Interviewer: The target is arsenite methyltransferase from Syntrophorhabdaceae bacterium PtaU1.Bin034, possibly just one domain of it.

Target sequence: MKLIPERGEVVLDLGSGAGFDCFLATSKVGESGRVIGVDMTPEMLEKARENARVGNFGNVEFRLGEIENLPVTDNSVDVVISNCVINLSADKGRVFKEIHRVLKPGGRVAISDIALVAELPSKLKESVDAYVGCVAGAVMIEDYKRLVEESGLGDISVTIKGPSGCAGKDSADPIAQGVRKALEPGESLNDYAVSLLVEARKGNVRCCR

Starting binder, the first parent sequence: SRRRRRLRREIRELIDKLEYYIERFGGFDEADRRYLQEFIRRYRWYLENGYVDEETVEDVRIYVETVERIFGPRQ

Co-folded model of the target and the binder:
Amino acid sequence: MKLIPERGEVVLDLGSGAGFDCFLATSKVGESGRVIGVDMTPEMLEKARENARVGNFGNVEFRLGEIENLPVTDNSVDVVISNCVINLSADKGRVFKEIHRVLKPGGRVAISDIALVAELPSKLKESVDAYVGCVAGAVMIEDYKRLVEESGLGDISVTIKGPSGCAGKDSADPIAQGVRKALEPGESLNDYAVSLLVEARKGNVRCCR
Amino acid sequence: SRRRRRLRREIRELIDKLEYYIERFGGFDEADRRYLQEFIRRYRWYLENGYVDEETVEDVRIYVETVERIFGPRQ
């Protein structure tokens, strides 16, 4: 079950890109809510702001920042969402700690990302790292869950949502051909990688001060 | 069930509409096309594997409306 934003809530989108998931969130939180998109690419922010203006989307703003060091105040958002961005980070532990920091007590996060269901053989891993960026930073599901746990987030739910979508078909690209050569006959990247929905919550701290 | 068949028909129509818009509307760069095509692939997978509920249908409807608002023909 997805952790759906509700009317009046504040939503943060990690790696907001051109703004599509932010605009979905604005529809769900309504005029009484607010959406913040964070992206590290100034050109993407310009595009997202233009899209918001052209599409007449209110209650959304876009901020320049890295997901390892969010430009967002402690305990200020109800929901964090992320779509295929956390895998790009070299320090996923830091990202999850930032998510925990910005969430209000009782807040939650919903992540769509790629994870491994089997270790990549060394030869395949070398080809994948060179070619398939959507898999490049992927870790085993168990390791992904551990990183989330270590951030202090709880109530962790991990759901496989289908094939990764990163399996190339036919391509003349020499790097893509290298990946195909590293696969056994009948094998695909989908044998190793899946789309994952990760949901978690920040504790609703009754302590103490 | 009748409700389940309605939801499946509705989401299929919405996904097909989104795909049609991506093909027909101008202004999409390659990153936009790839992002929206991945959204379509994911929701077709949900449809084919029985993961369709009212919220799923609503998500696709909002995406269709968003694409219309940003990329659709002007008045």
């Amino acid at each position: 079950m997805k952790l759906i934003p509700e009317r009046g809530e504040v939503v943060l989108d990690l790696g907001s890109g051109a703004g599509f998931d932010c605009f979905l969130a604005t529809s769900k939180v309504g005029e009484s809510g607010r959406v913040i998109g964070v992206d590290m690419t100034p050109e993407m922010l310009e595009k997202a702001r233009e899209n918001a203006r052209v599409g007449n989307f209110g209650n959304v703003e876009f901020r320049l920042g890295e997901i390892e060091n969010l430009p967002v105040t402690d305990n200020s958002v109800d929901v964090v969402i992320s779509n295929c961005v956390i895998n790009l980070s070299a320090d996923k532990g830091r990202v999850f700690k930032e998510i925990h920091r910005v969430l209000k007590p009782g807040g939650r996060v919903a992540i769509s990302d790629i994870a491994l269901v089997a270790e990549l053989p060394s030869k395949l891993k070398e080809s994948v790292d060179a070619y398939v960026g959507c898999v490049a930073g992927a870790v085993m599901i168990e390791d992904y869950k551990r990183l989330v746990e270590e951030s202090g987030l709880g109530d962790i739910s991990v759901t496989i949502k289908g094939p990764s979508g990163c399996a190339g078909k036919d391509s003349a690209d020499p790097i893509a051909q290298g990946v195909r050569k590293a696969l056994e006959p009948g094998e695909s990247l989908n044998d190793y990688a899946v789309s994952l929905l990760v949901e978690a919550r920040k504790g609703n701290v009754r302590c103490c001060r | 069930s009748r409700r389940r068949r309605r939801l499946r028909r509705e989401i299929r129509e919405l996904i097909d509409k989104l795909e049609y818009y991506i093909e027909r509307f101008g202004g999409f760069d390659e990153a936009d096309r790839r992002y929206l095509q991945e959204f379509i692939r994911r929701y077709r997978w949900y449809l084919e594997n029985g993961y369709v509920d009212e919220e799923t249908v609503e998500d696709v409807r909002i995406y269709v409306e968003t694409v219309e608002r940003i990329f659709g023909p002007r008045q």

All structures and binding effects discussed here are computed from predicted models; none is measured.

The first swap is Asp32→Asn. What does the aspartate do before the change?

Designer: Asp32 sits on the binder's second helix, against the target's Phe20, and forms a salt bridge with the target's Lys47. The mutant is predicted to destabilize the complex by a large margin, so the parent sequence stays. Asn32 makes only slight contact with the target's Ala18, Phe20 and Asn51, and the salt bridge is gone. The likely reason is charge: asparagine is close to aspartate in size but neutral, so it cannot pair ionically with a lysine.

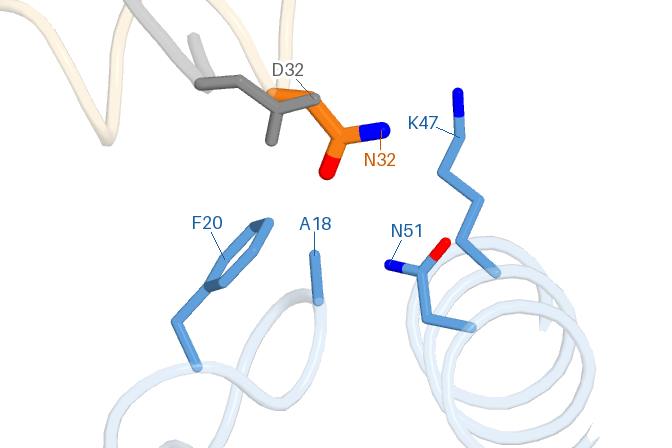
Asp32→Asn, with the old side chain in gray, the new one in orange and the target's Ala18, Phe20, Lys47 and Asn51 in blue. Throughout, dashed lines are the polar contacts of just the one model drawn; some don't hold up in repeat predictions, and the text doesn't count them.

Interviewer: Next is Tyr20→Trp. Where is that residue?

Designer: On the binder's first helix, with no lasting contact to the target. The mutant ranks lower than the parent sequence, which is kept. Trp20 does not reach the target either. The one recorded shift is elsewhere, where the binder's Asp32 loses its contact with the target's Phe20. That may contribute, but the contacts do not really explain the result.

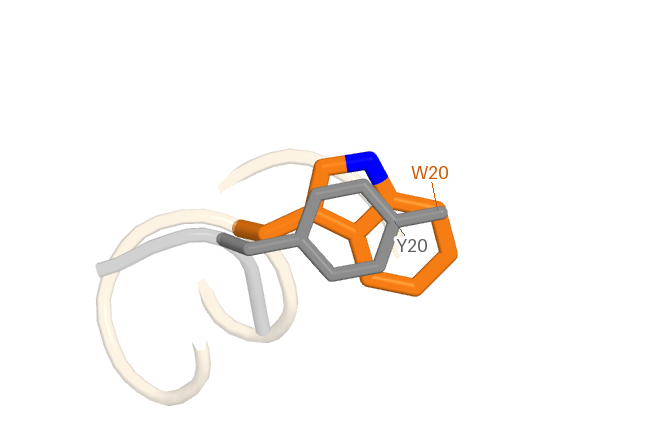
Tyr20→Trp on the binder's first helix, with no target residue close enough to be drawn.

Interviewer: And Tyr51→Phe, which removes only a hydroxyl?

Designer: Tyr51 lies in a loop of the binder and has no lasting contact with the target. The swap is disfavored by the calculation, and the parent sequence remains unchanged. Yet Phe51 now rests against the target's Lys161 and Gly162, and the binder's Thr66 gains contact with Phe20, while Asp32 loses its own contact there. New contacts evidently do not guarantee a better score, and these do not tell us why this one falls.

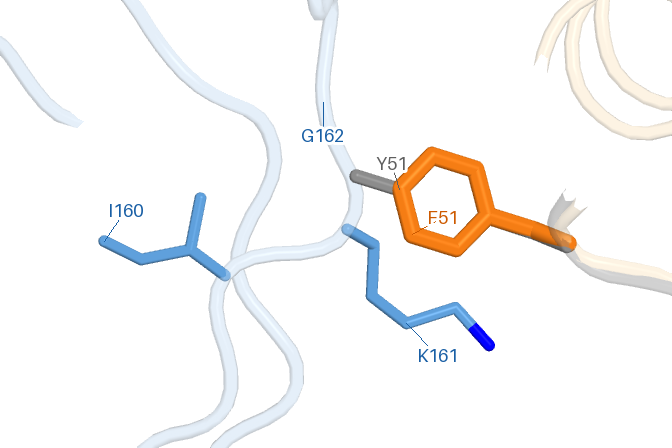
Tyr51→Phe in a binder loop, near the target's Ile160, Lys161 and Gly162.

Interviewer: Now Glu55→Asp, which keeps the charge but shortens the side chain. What does the glutamate touch?

Designer: Glu55, on the third helix, lies against the target's Ile4 and forms a salt bridge with the target's Lys28. The mutant is predicted to stabilize the complex, so it becomes the new parent sequence. Asp55 keeps the contact with Ile4 but drops the salt bridge. Elsewhere, the binder's Arg42 gains a hydrogen bond with the target's Asn83. One plausible reading is that the bridge from position 55 is dispensable, because the binder's Asp59 also pairs with Lys28.

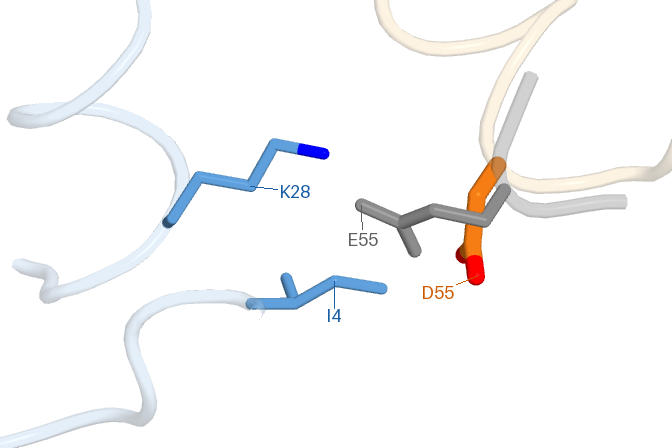
Glu55→Asp on the binder's third helix, with the target's Ile4 and Lys28.

Interviewer: Asn49→Tyr comes next, a much bulkier side chain. What is the asparagine doing?

Designer: Asn49 is on the second helix and makes no lasting contact with the target. The predicted affinity of the mutant is much lower, and the parent sequence, now carrying Asp55, is retained. The model does not settle on a reliable placement of the binder, so there are no trustworthy new contacts to describe. Tyrosine's added bulk is a possible cause, but this model cannot show it.

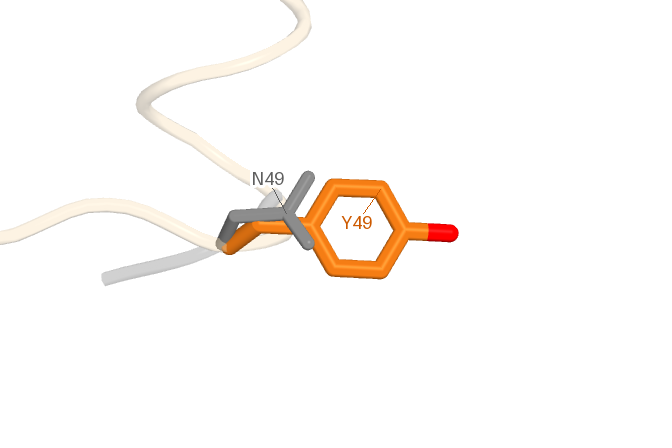
Asn49→Tyr on the binder's second helix, with no target residue close enough to be drawn.

Interviewer: What about Ile62→Leu, one greasy side chain for another?

Designer: Ile62, on the third helix, nestles against the target's Leu24 and Ser27. The mutant is level with the parent sequence by the score, so the isoleucine stays. Leu62 keeps both contacts and adds one with the target's Lys28, while the binder's Ile70 gains contact with Phe20. The two side chains are similar in size and equally nonpolar, which probably explains why the swap is neutral.

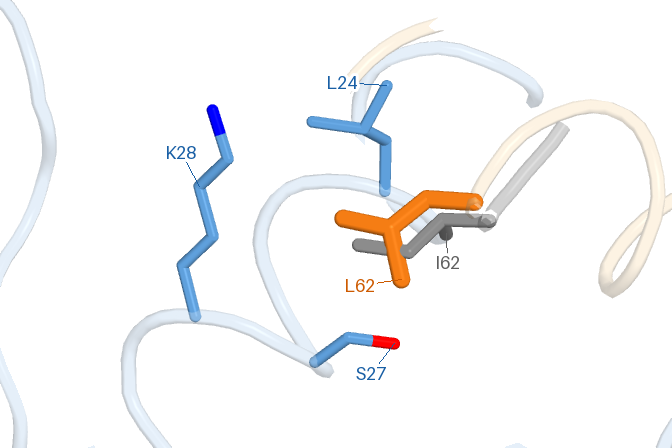
Ile62→Leu on the binder's third helix, with the target's Leu24, Ser27 and Lys28.

Interviewer: Arg69→Gln shortens a side chain and removes its charge. What is at stake?

Designer: Arg69, on the third helix, hydrogen-bonds to the backbone of the target's Gly55 and Asn56 and lies against Gly55 and Phe57. The swap ranks far lower, and the parent sequence keeps its arginine. Gln69 retains only the hydrogen bond to the backbone of Gly55, and the bond between the binder's Arg42 and the target's Asn83 also disappears. Glutamine's shorter reach probably costs it the other contacts.

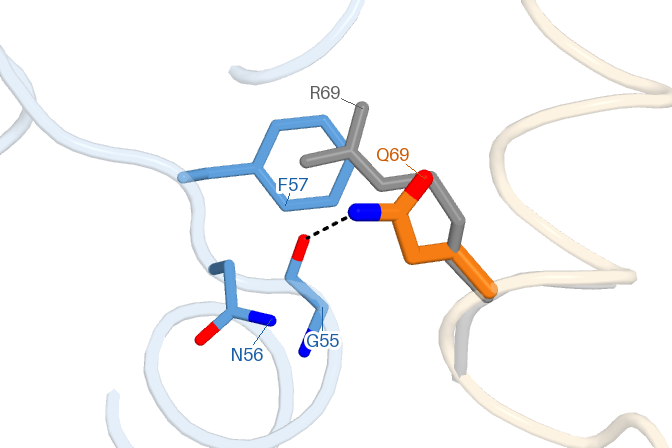
Arg69→Gln on the binder's third helix, with the target's Gly55, Asn56 and Phe57.

Interviewer: Then Asp29→Leu. What does that aspartate contribute?

Designer: Asp29 sits in a loop just before the second helix and forms a salt bridge with the target's Lys47. The mutant is strongly disfavored by the calculation, so the parent sequence stands. Leu29 still lies against Lys47, the backbone of the binder's Gly27 hydrogen-bonds to that lysine, and the binder's Ala31 touches the target's Met44. The Arg42 bond with Asn83 is lost. Leucine has no charge to offer Lys47, which is the likeliest cause.

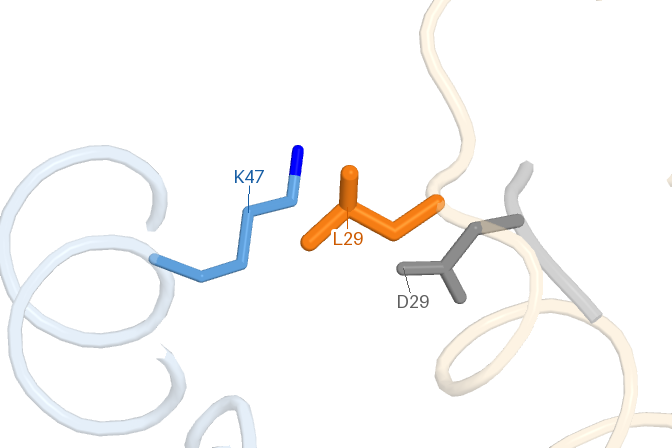
Asp29→Leu in a binder loop, beside the target's Lys47.

Interviewer: Asp29→Glu keeps that charge. How does this one fare?

Designer: The starting point is the same salt bridge between Asp29 and the target's Lys47. This mutant, too, is predicted to destabilize the complex badly, and the aspartate is kept. Glu29 has only marginal contact with Lys47, and no salt bridge appears. So negative charge alone does not seem to be enough; the longer side chain probably fits this spot poorly.

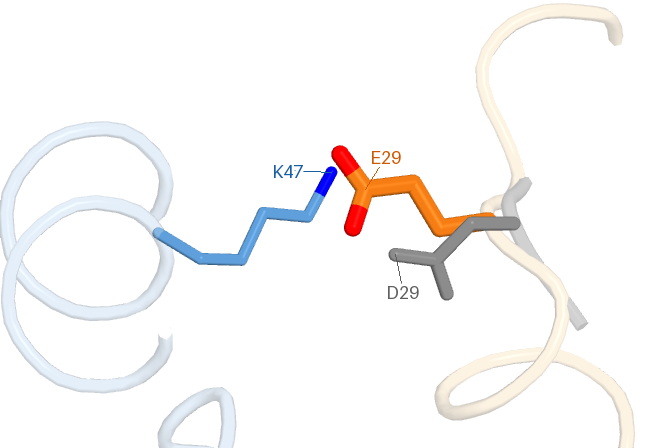
Asp29→Glu in a binder loop, beside the target's Lys47.

Interviewer: Phe71→Trp trades one aromatic for a larger one. What does the phenylalanine touch?

Designer: Phe71, near the end of the third helix, lies against the target's Phe20. The mutant is markedly inferior by the score, and the parent sequence goes forward unaltered. Trp71 still meets Phe20, while the binder's Arg42 loses its hydrogen bond with Asn83. Tryptophan's extra size may be poorly tolerated here, though the contacts alone do not account for so large a drop.

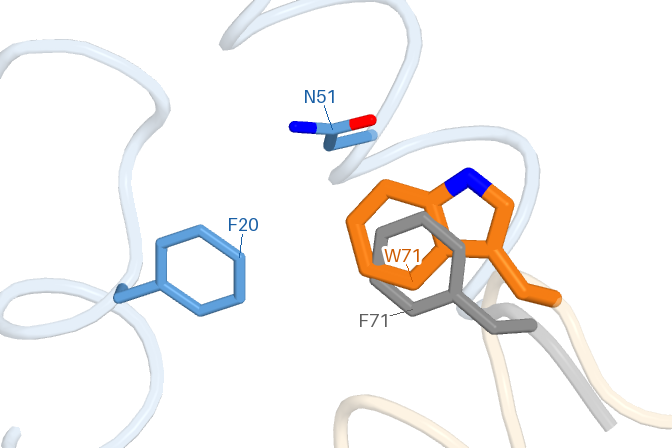
Phe71→Trp on the binder's third helix, with the target's Phe20 and Asn51.

Interviewer: Tyr63→Leu gives up an aromatic ring and a hydroxyl. What do they do?

Designer: Tyr63, on the third helix, lies against the target's Phe20 and Leu24 and hydrogen-bonds with the target's Asp21. The mutant ranks higher, and it replaces the parent sequence. Leu63 has only light contact with Phe20 and Leu24, and the hydrogen bond is gone. The binder's Tyr35 gains contact with Asp21, while Leu36 loses its contact with Phe20. A smaller, nonpolar side chain may simply suit this spot better, but the contacts on their own would not predict the gain.

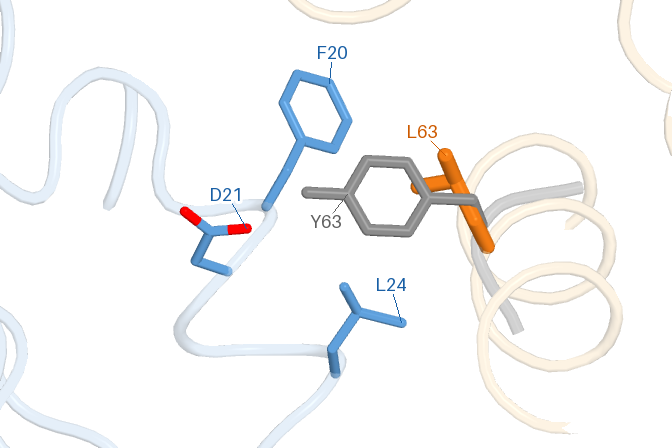
Tyr63→Leu on the binder's third helix, with the target's Phe20, Asp21 and Leu24.

Interviewer: Back to position 55, with Asp55→His. What does the aspartate hold now?

Designer: Asp55 lies against the target's Ile4. By the score, the mutant neither gains nor loses noticeably, so the parent sequence, with Asp55 and Leu63, is unchanged. His55 makes the same contact with Ile4. That suggests a negative charge is not essential at this position.

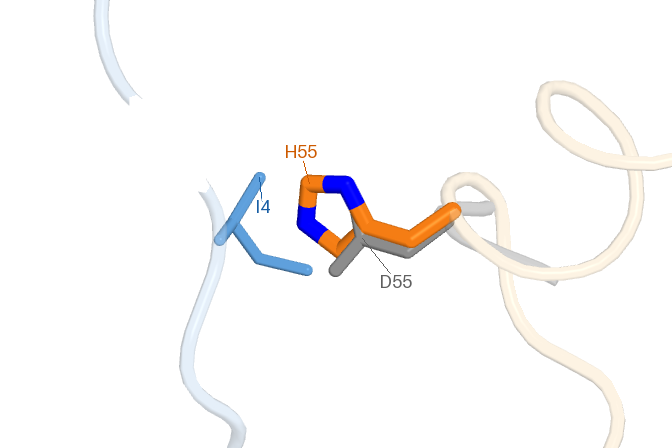
Asp55→His on the binder's third helix, with the target's Ile4.

Interviewer: Asn49→Tyr is tried again, now alongside Leu63. Does the asparagine touch the target in this background?

Designer: No, it still has no lasting contact. Predicted affinity is again much lower, and Asn49 stays. This time the binder's placement can be read, but Tyr49 has no lasting contact either. The binder's Asp29, Ala31 and Leu63 gain contacts with the target's Lys47, Met44 and Phe20, respectively, while Arg42 loses its bond with Asn83. That loss may matter, but the contacts leave most of the drop unexplained.

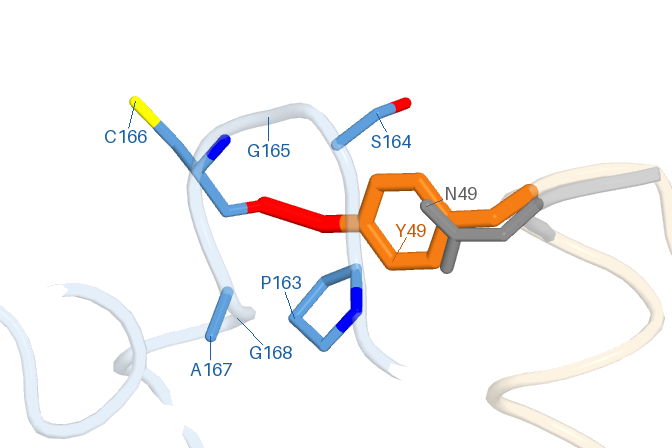
Asn49→Tyr on the binder's second helix, with the target's Pro163, Ser164, Gly165, Cys166, Ala167 and Gly168.

Interviewer: Asp32→Asn also returns in this background. Is the aspartate's role the same?

Designer: Yes: it touches the target's Phe20 and forms a salt bridge with Lys47. The swap is again heavily disfavored by the calculation, and the parent sequence keeps Asp32. Asn32 has only faint contact with Ala18, Phe20, Lys47 and Asn51. Leu63 gains contact with Phe20, but Arg42 loses its bond with Asn83 and Ile62 its contact with Lys28. The missing negative charge remains the simplest explanation.

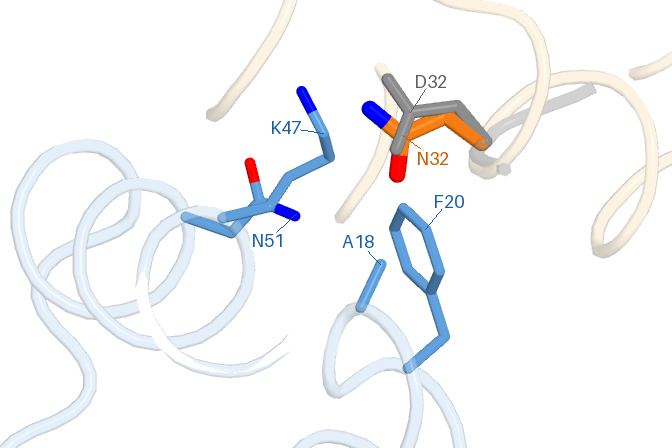
Asp32→Asn on the binder's second helix, with the target's Ala18, Phe20, Lys47 and Asn51.

Interviewer: And Trp45→His? What does the tryptophan cover?

Designer: Trp45, on the second helix, spreads over the target's Lys161, Gly162 and Pro163. The mutant is inferior by the score, so the tryptophan remains. His45 touches only Pro163, although Ala31 gains contact with Met44 and Leu63 with Phe20. Histidine's smaller, more polar ring probably covers this patch less well.

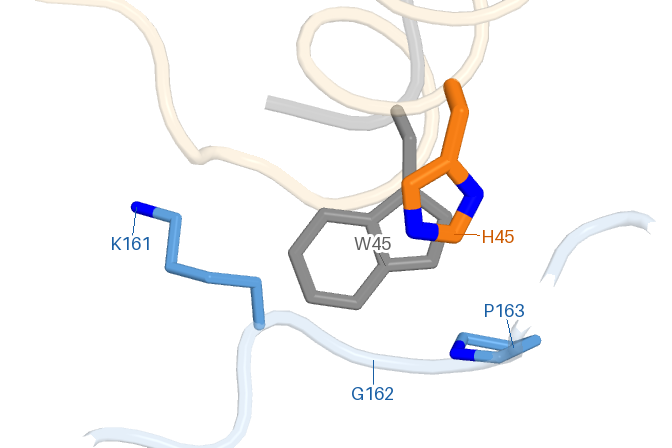
Trp45→His on the binder's second helix, with the target's Lys161, Gly162 and Pro163.

Interviewer: Which sequence comes out on top?

Designer: The one carrying Glu55→Asp and Tyr63→Leu, which is predicted to bind far better than the starting binder.

Final sequence: SRRRRRLRREIRELIDKLEYYIERFGGFDEADRRYLQEFIRRYRWYLENGYVDEDTVEDVRILVETVERIFGPRQ

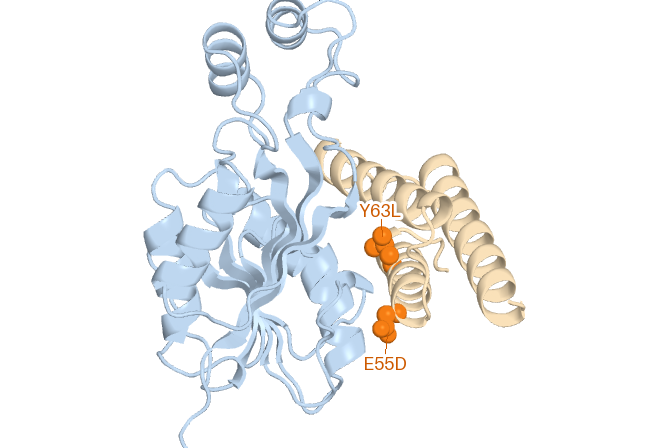
The whole final complex, with the target in pale blue, the binder in pale orange and the side chains that differ from the start as orange spheres.

Interviewer: So what does this target want from a binder?

Designer: The predictions favor aspartate at positions 29 and 32, both facing the target's Lys47. Neutral replacements fare badly at each, and at 29 even glutamate does. Arginine is favored at 69, where it reaches the backbone of Gly55 and Asn56 and lies against Phe57.

Around the target's Phe20, phenylalanine at 71 outranks tryptophan, and leucine at 63 outranks tyrosine. Position 62 accepts isoleucine or leucine against Leu24 and Ser27. A broad aromatic, tryptophan, suits position 45 over Lys161, Gly162 and Pro163.

Position 55 is more forgiving: aspartate scores above glutamate, and histidine matches aspartate. Arg42's bond with Asn83 accompanies the better designs, but no swap tests it directly.

What to avoid is removing the charge facing Lys47, shortening Arg69, or placing tyrosine at 49. Tyr20 and Tyr51 are also best left alone, even though neither has lasting contact with the target and the models do not show why.